Q: How does a nanobody grip a helical surface where arginines sit among glutamate, glutamines and histidine, with few greasy side chains to hold? The target is the MalT-like TPR region domain-containing protein from Allomeiothermus silvanus.

Target: MKAAQTLQKALRLLERGQWNSALEELRLAIHYAGRENDLVTEVQARVALGGALLSAPFASMQQGSRALPLREARIQLEQALKLAAGLEDQDLVRAEVSRAHELLGALPQT

Starting nanobody: EVQLVESGGGVVQPGGSLRLSCVASRIISGIKFMAWYRQTPGNQRDWLATIASSGGTDYADSVKGRFTVSRDNAKNTVYLQMNSLRPEDTALYYCRDSTNGYWGQGTLVTVSS

Folding the sequences together gives this model.
């Protein structure tokens, strides 16, 4: 319950372009989802975090290097896919799985 | 990527104490949430305790007052002090980098008379 509420707050922050606050709330939502064993919310929050980290403002705001946001995004998306694969009802996160594959496929090879 | 190695598990009598350690392969001061979980066969992993990079802690009701989580950033180590152990505390204990979703391999704790 707390995880889902925190995720919704993070999504509203993303809509308003409050990127740094949204990232903090997404990480907090991940934390609460782990405590609550809320696997669906954990997948959702990790995919949202991965997507947010790949949005353009972070690369320019971090003085030209995209290596750190790209690495964190890959970690979050891969962990979300691993978690989703273990769910009893994977249909609950079908959109998130598709999004994660799309985002990972668009990442440069390192 | 974080590699986590738990140690300190063993066999102990009811009422006894154990201290578990979790050594991380990278500096844990940059990891926002570290946690301890345990698992019995056929069951999901149960959350026990979390320690934030700020030092803040939180505990599951089942272990509150008996278990204490702490961290030593200089040693890249998180600890779980377990007191007043009971047979139902018998489990495989895992350390987790909760922020990035990485798990250790686990250390076995057996509480038996």
């Amino acid at each position: 319950m707390k995880a889902a509420q925190t995720l919704q707050k993070a999504l509203r922050l993303l809509e308003r372009g409050q990127w740094n606050s949204a990232l903090e709330e997404l990480r907090l939502a991940i934390h609460y989802a782990g405590r609550e064993n809320d696997l669906v919310t954990e997948v959702q929050a990790r995919v949202a975090l991965g997507g947010a980290l790949l949005s353009a403002p972070f690369a320019s705001m971090q003085q030209g290097s995209r290596a750190l946001p790209l690495r964190e995004a890959r970690i979050q998306l891969e962990q979300a896919l691993k978690l989703a694969a273990g769910l009893e009802d994977q249909d609950l996160v079908r959109a998130e799985v598709s999004r994660a594959h799309e985002l990972l496929g668009a990442l440069p090879q390192t | 990527e974080v590699q986590l190695v738990e140690s300190g598990g063993g066999v102990v009598q009811p009422g006894g104490s154990l201290r578990l350690s979790c050594v991380a392969s990278r500096i844990i001061s940059g990891i926002k949430f570290m946690a301890w979980y345990r698992q019995t066969p056929g069951n999901q992993r149960d959350w026990l305790a979390t320690i934030a990079s700020s030092g803040g802690t939180d505990y599951a009701d089942s272990v509150k007052g008996r278990f204490t989580v702490s961290r030593d950033n200089a040693k890249n180590t998180v600890y779980l002090q377990m007191n007043s152990l009971r047979p139902e505390d018998t489990a495989l204990y895992y350390c987790r980098d909760s922020t990035n979703g990485y798990w250790g391999q686990g250390t076995l704790v057996t509480v038996s008379s």

A: It has to balance charge, hydrogen bonding and shape. Every structure and binding effect here comes from computation, not measurement. Numbering runs sequentially along each chain, without an antibody scheme.

Q: What does Ser98Thr do in the binder's CDR3 loop?

A: Ser98 makes a backbone hydrogen bond to target Arg46. The mutant scores below the start, which remains the running best. No reliable pose emerges; perhaps threonine's branch crowds the loop.

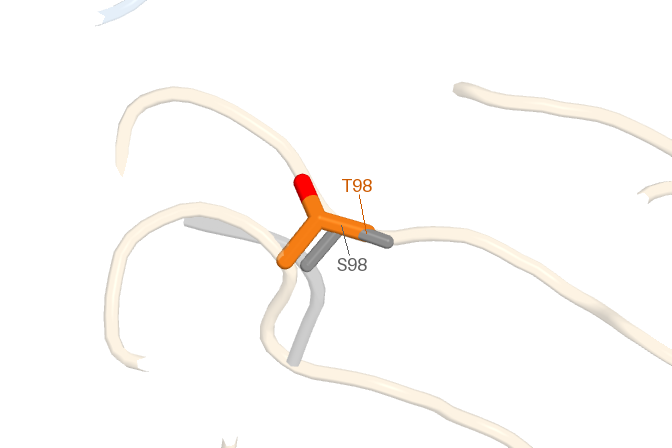
Ser98Thr, with the old side chain gray and the new orange; target residues, blue in other close-ups, are too distant to draw. Dashes in these pictures mark polar contacts in a single prediction; the text goes by what most predictions agree on, which may be fewer bonds.

Q: And Lys32Tyr, in CDR1?

A: Lys32 only grazes target Glu24. This mutant is expected to be a far stronger binder and becomes the running best. Tyr32 lies against target Arg27, plausibly because an aromatic ring suits arginine better than another positive charge does.

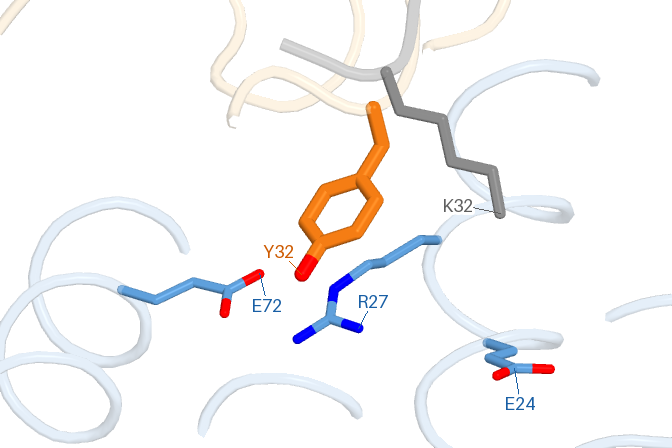
Lys32Tyr with target Glu24, Arg27 and Glu72.

Q: What about Phe33Leu next door?

A: Phe33 rests on target Arg27, Leu28 and His31. The swap scores far below the running best, with no dependable placement. Leucine probably cannot cover that helical patch as a flat ring does.

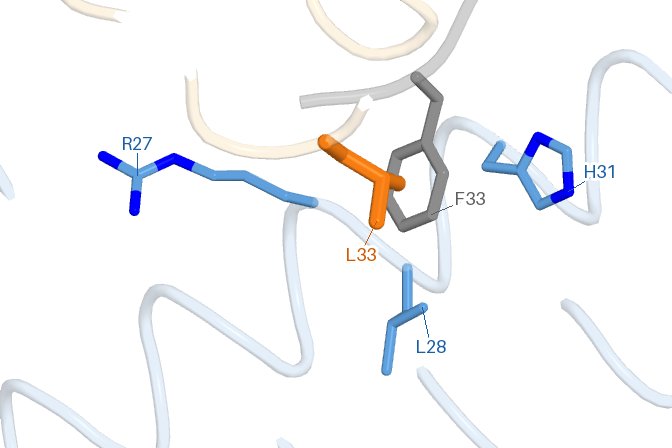
Phe33Leu with target Arg27, Leu28 and His31.

Q: Suppose Phe33Leu comes with Thr50Gln and Gly101Asn?

A: Thr50, in CDR2, shares target His31 with Phe33, while CDR3's Gly101 brushes target Arg46 and Gln79. The trio scores far below the running best. Its pose is uncertain, and losing the ring may be explanation enough.

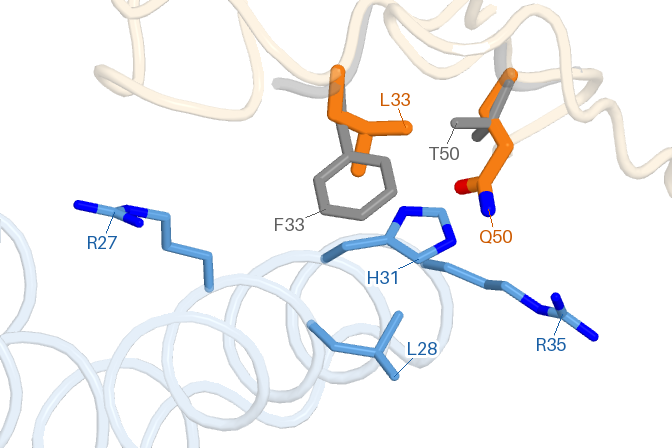
Phe33Leu and Thr50Gln laid onto the earlier pose, with target Arg27, Leu28, His31 and Arg35.

Q: How does Thr99Leu fare in CDR3?

A: Thr99 makes backbone hydrogen bonds to target Arg46 and Gln76. A much weaker binder is expected, so the swap is dropped. Leu99 keeps those bonds and meets target Arg27 and Ile30. Binder Tyr32 gains a hydrogen bond to that arginine, while binder Gln44 loses one to target Asn37. The leucine and tyrosine may compete around Arg27.

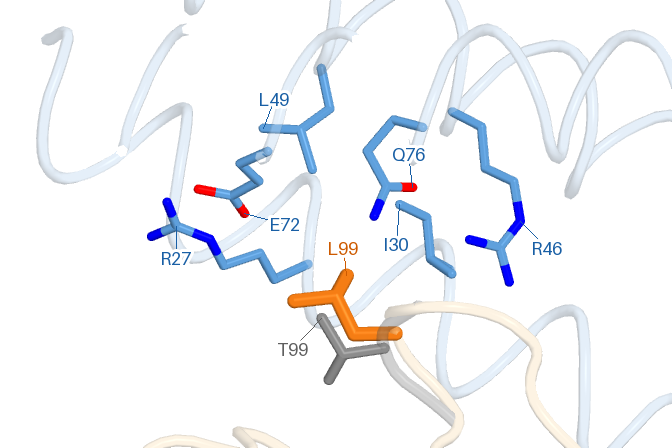
Thr99Leu with target Arg27, Ile30, Arg46 and Gln76.

Q: And Ala52Glu with Ser98Asp?

A: Ala52, in CDR2, has no lasting contact; Ser98 has its backbone bond to target Arg46. The pair scores above the running best, and both swaps carry forward alongside Tyr32.

Asp98 keeps that bond and adds a hydrogen bond to target His31, while Glu52 finds no steady partner. Binder Arg45 and Gly101 gain backbone bonds to target Asn37 and Gln79, respectively. Binder Tyr37 trades its hydrogen bond to target Gly34 for packing, and binder Gln44 loses its bond to Asn37. A short acid beside histidine looks the likelier contributor, but neither swap is isolated.

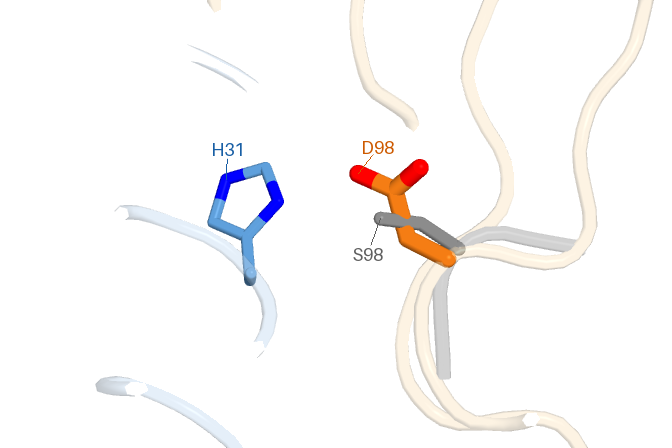
Ser98Asp with target His31.

Q: What of Arg26Tyr, Asp58Pro and Tyr102Asn?

A: CDR1's Arg26 sits near the like charge of target Arg71, CDR2's Asp58 forms a salt bridge with target Arg35, and CDR3's Tyr102 leans on target Ile75 and Gln79. The mutant scores about level with the running best, which stays. None of the new residues holds a contact, and binder Asn100 loses its hydrogen bonds to target Gln76 and Gln79. Relief from repulsion may offset the losses.

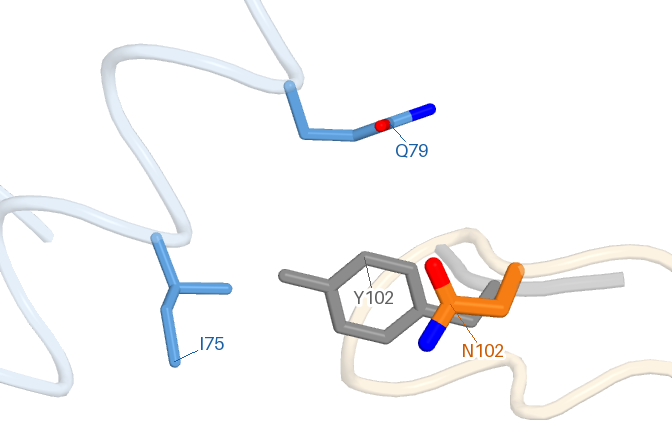
Tyr102Asn with target Ile75 and Gln79.

Q: What happens with Asp98Tyr and Asn100Ser?

A: Asp98 bonds to target His31 and Arg46; Asn100 touches target Ile75 and bonds to Gln76 and Gln79. This pair scores far below the running best and cannot be placed with confidence. Tyrosine may be too bulky here, though the serine could also contribute.

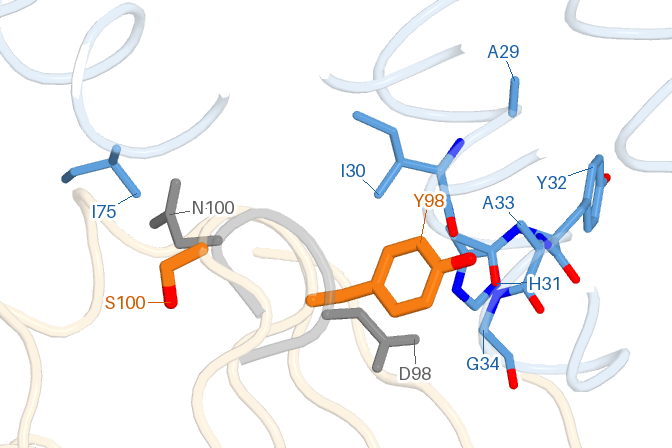
Asp98Tyr and Asn100Ser laid onto the earlier pose, with target Ile30, His31, Gly34 and Ile75.

Q: And Thr99Asp?

A: Thr99 still has its backbone bonds to target Arg46 and Gln76. The mutant is expected to bind far more weakly than the running best. Both bonds survive, so the contacts do not explain the drop.

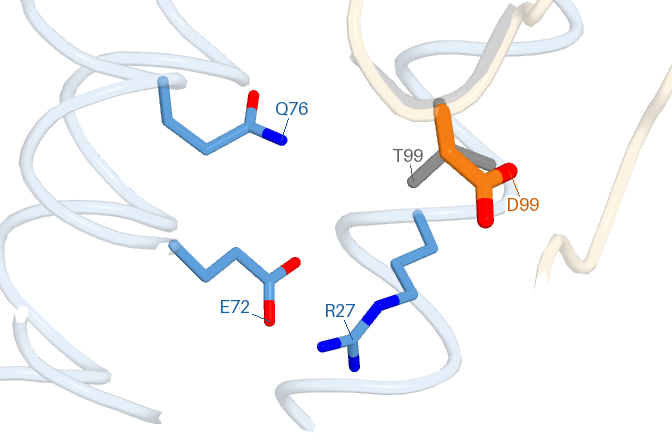
Thr99Asp with target Arg27, Glu72 and Gln76.

Q: How about Arg96Leu with Tyr102Glu?

A: CDR3's Arg96 forms a salt bridge with target Glu42, close to the target's positive Arg46. Tyr102 covers target Ile75 and Gln79. Together the swaps score far below the running best, leaving no trustworthy pose. Removing the salt bridge is a plausible cause, but the new acid could matter too.

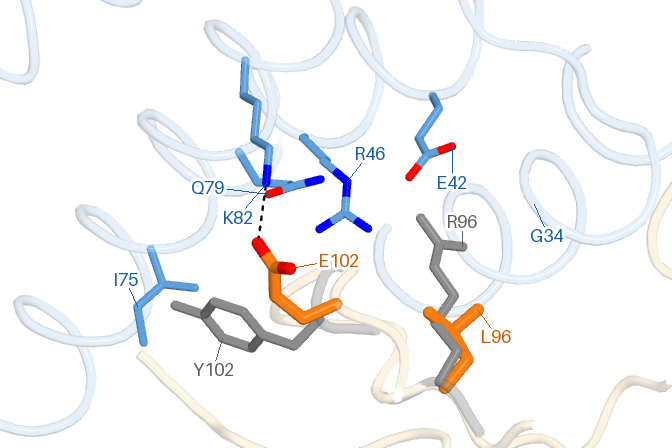
Arg96Leu and Tyr102Glu with target Glu42, Arg46, Ile75 and Gln79.

Q: What do Tyr32Lys, Thr99Leu and Tyr102Arg do together?

A: Tyr32 rests on target Arg27, Thr99 bonds to target Arg46 and Gln76, and Tyr102 lies on target Ile75 and Gln79. The mutant is expected to be a stronger binder and becomes the running best, retaining Glu52 and Asp98.

Leu99 keeps the backbone bonds and nestles against target Arg27 and Ile30. Lys32 has no steady partner, Arg102 just skims target Gln79, and binder Asn100 loses its packing and hydrogen bonds. Since Leu99 hurt with Tyr32 present, removing the ring may let leucine use that patch. Positions 52, 98 and 102 also differ now, so this remains an inference.

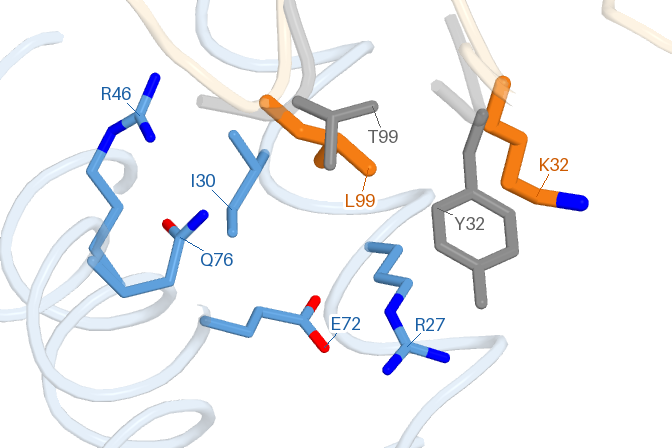
Thr99Leu and Tyr32Lys with target Arg27, Ile30, Arg46 and Gln76.

Q: And Asp98Tyr, Asn100Ser and Gly101Leu?

A: Asp98 holds target His31 and Arg46, Asn100 now only brushes target Arg46, Ile75 and Gln79, and Gly101 makes a backbone bond to that glutamine. The combination scores far below the running best, with no clear docking. Two enlarged side chains may overcrowd the loop.

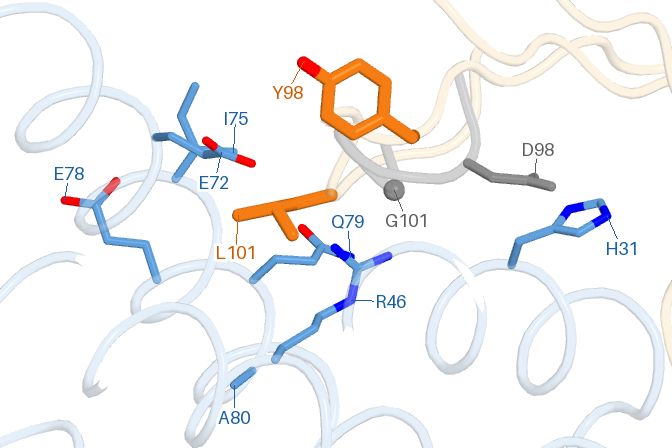
Asp98Tyr and Gly101Leu laid onto the earlier pose, with target His31, Arg46, Ile75 and Gln79.

Q: What if Phe33Leu joins Arg96Leu?

A: Phe33 covers target Arg27, Leu28 and His31, and Arg96 pairs with target Glu42. Predicted binding is far weaker than for the running best. The pose is unresolved, probably because leucines replace neither the ring nor the charge.

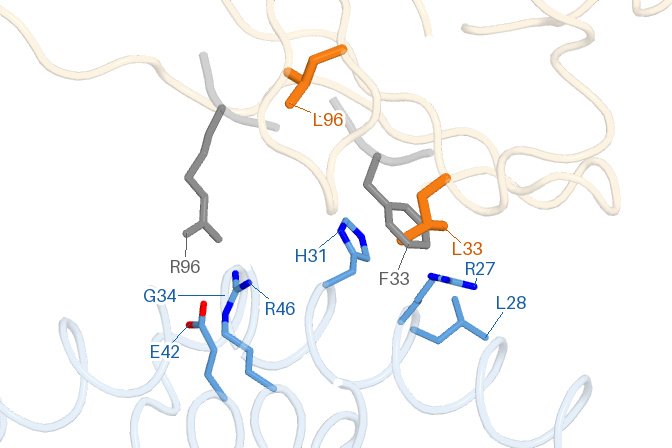
Phe33Leu and Arg96Leu with target Arg27, Leu28, His31 and Glu42.

Q: And Gly101Leu alone?

A: Gly101 has its backbone bond to target Gln79. The swap scores far below the running best. Leu101 exchanges that bond for packing against target Gln79 and Leu83. Binder Tyr37 regains its bond to target Gly34, but binder Phe33 loses target Arg27 and Leu28. Added bulk seems to shift the nanobody off a more valuable patch.

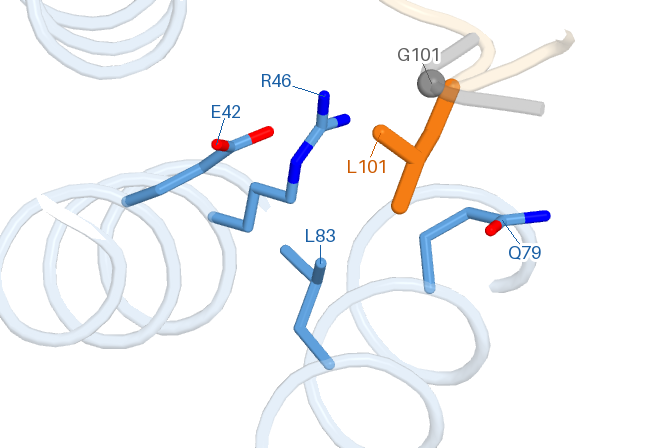
Gly101Leu with target Glu42, Arg46, Gln79 and Leu83.

Q: How do Arg26Ile, Phe33Leu and Arg96Ser fare?

A: Arg26 now has no stable contact, Phe33 sits on its helical patch, and Arg96 bridges to target Glu42. This mutant scores far below the running best and lacks a convincing pose. The lost ring and salt bridge are the likely causes.

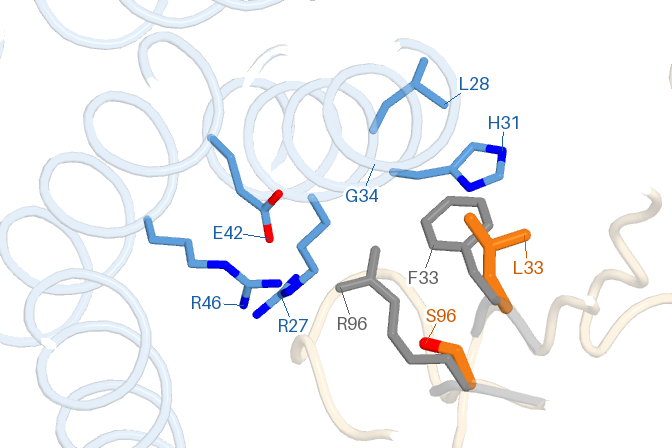
Phe33Leu and Arg96Ser laid onto the earlier pose, with target Arg27, Leu28, His31 and Glu42.

Q: What about Phe33Leu with Asn100Thr?

A: Phe33 spans target Arg27, Leu28 and His31, whereas Asn100 hardly reaches target Arg46, Ile75 and Gln79. A far weaker binder than the running best is expected. No firm pose appears, and Phe33Leu, harmful alone earlier, is the main suspect.

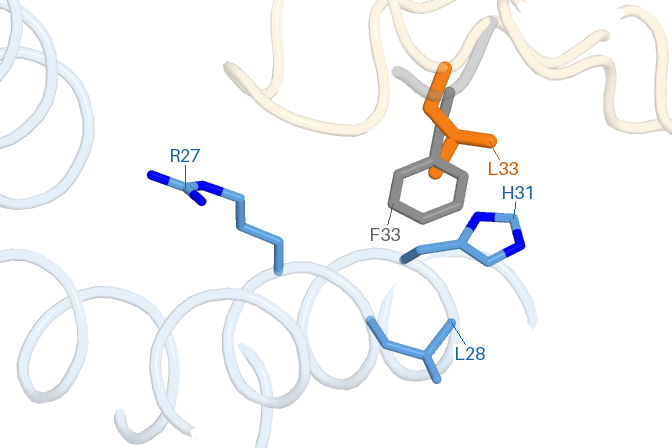
Phe33Leu laid onto the earlier pose, with target Arg27, Leu28 and His31.

Q: And Arg26Lys, Phe33Tyr and Gly101Arg?

A: Arg26 is unengaged, Phe33 occupies the same patch, and Gly101 bonds to target Gln79. The mutant scores far below the running best. Lys26 stays unengaged, Tyr33 preserves the ring's contacts, and binder Tyr37 regains its bond to target Gly34. Arg101 loses the backbone bond, forms a salt bridge with target Glu42 and presses against target Arg46, Gln79 and Leu83. Crowding and repulsion from Arg46 may outweigh the bridge, though tyrosine's hydroxyl cannot be ruled out.

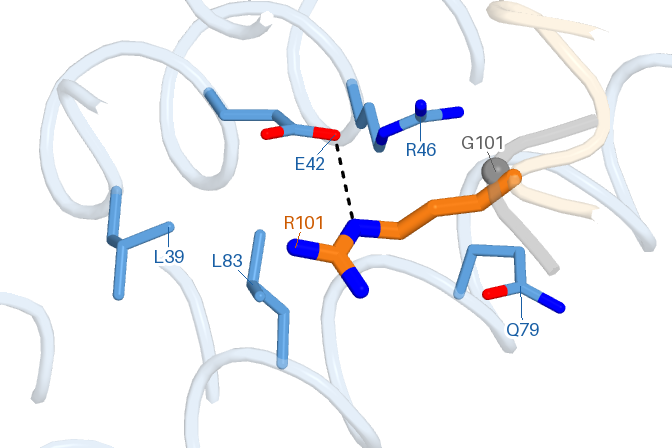
Gly101Arg with target Glu42, Arg46, Gln79 and Leu83.

Q: Which design comes out best overall?

A: The one carrying Ala52Glu, Ser98Asp, Thr99Leu and Tyr102Arg, with Lys32 restored. It is expected to be a far stronger binder than the start, and its interface is confidently predicted.

Best design: EVQLVESGGGVVQPGGSLRLSCVASRIISGIKFMAWYRQTPGNQRDWLATIESSGGTDYADSVKGRFTVSRDNAKNTVYLQMNSLRPEDTALYYCRDDLNGRWGQGTLVTVSS

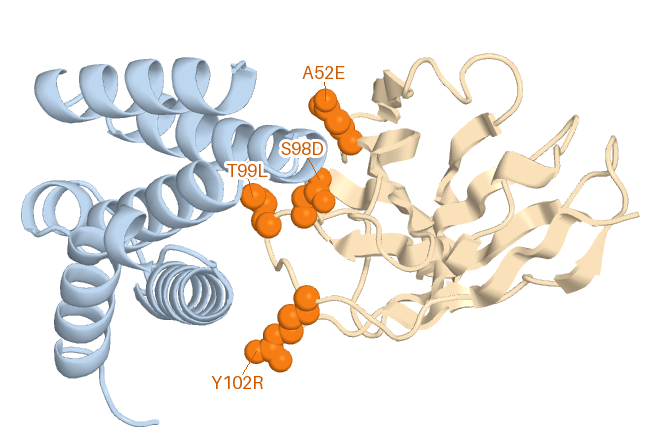
The whole final complex, with the target pale blue, the binder pale orange and side chains that differ from the start as orange spheres.

Q: So what does this target want from a binder?

A: The predictions favor phenylalanine at binder position 33, over target Arg27, Leu28 and His31. In CDR3 they favor a short acid at 98 for target His31, glycine at 101, and backbone bonds to target Arg46, Gln76 and Gln79. Arginine at 96, facing target Glu42, also appears important, although it never changes alone.

Target Arg27 seems to welcome either tyrosine at 32 or leucine at 99, which also reaches target Ile30. The binder's framework residues Tyr37, Gln44, Arg45 and Trp47 hold target Gly34, Arg35 and Asn37, supported by binder Thr50 on target His31 and binder Asp58 on target Arg35.

The predictions argue against leucine at 33, threonine or probably tyrosine at 98, aspartate at 99, bulk at 101, and Tyr32 combined with Leu99.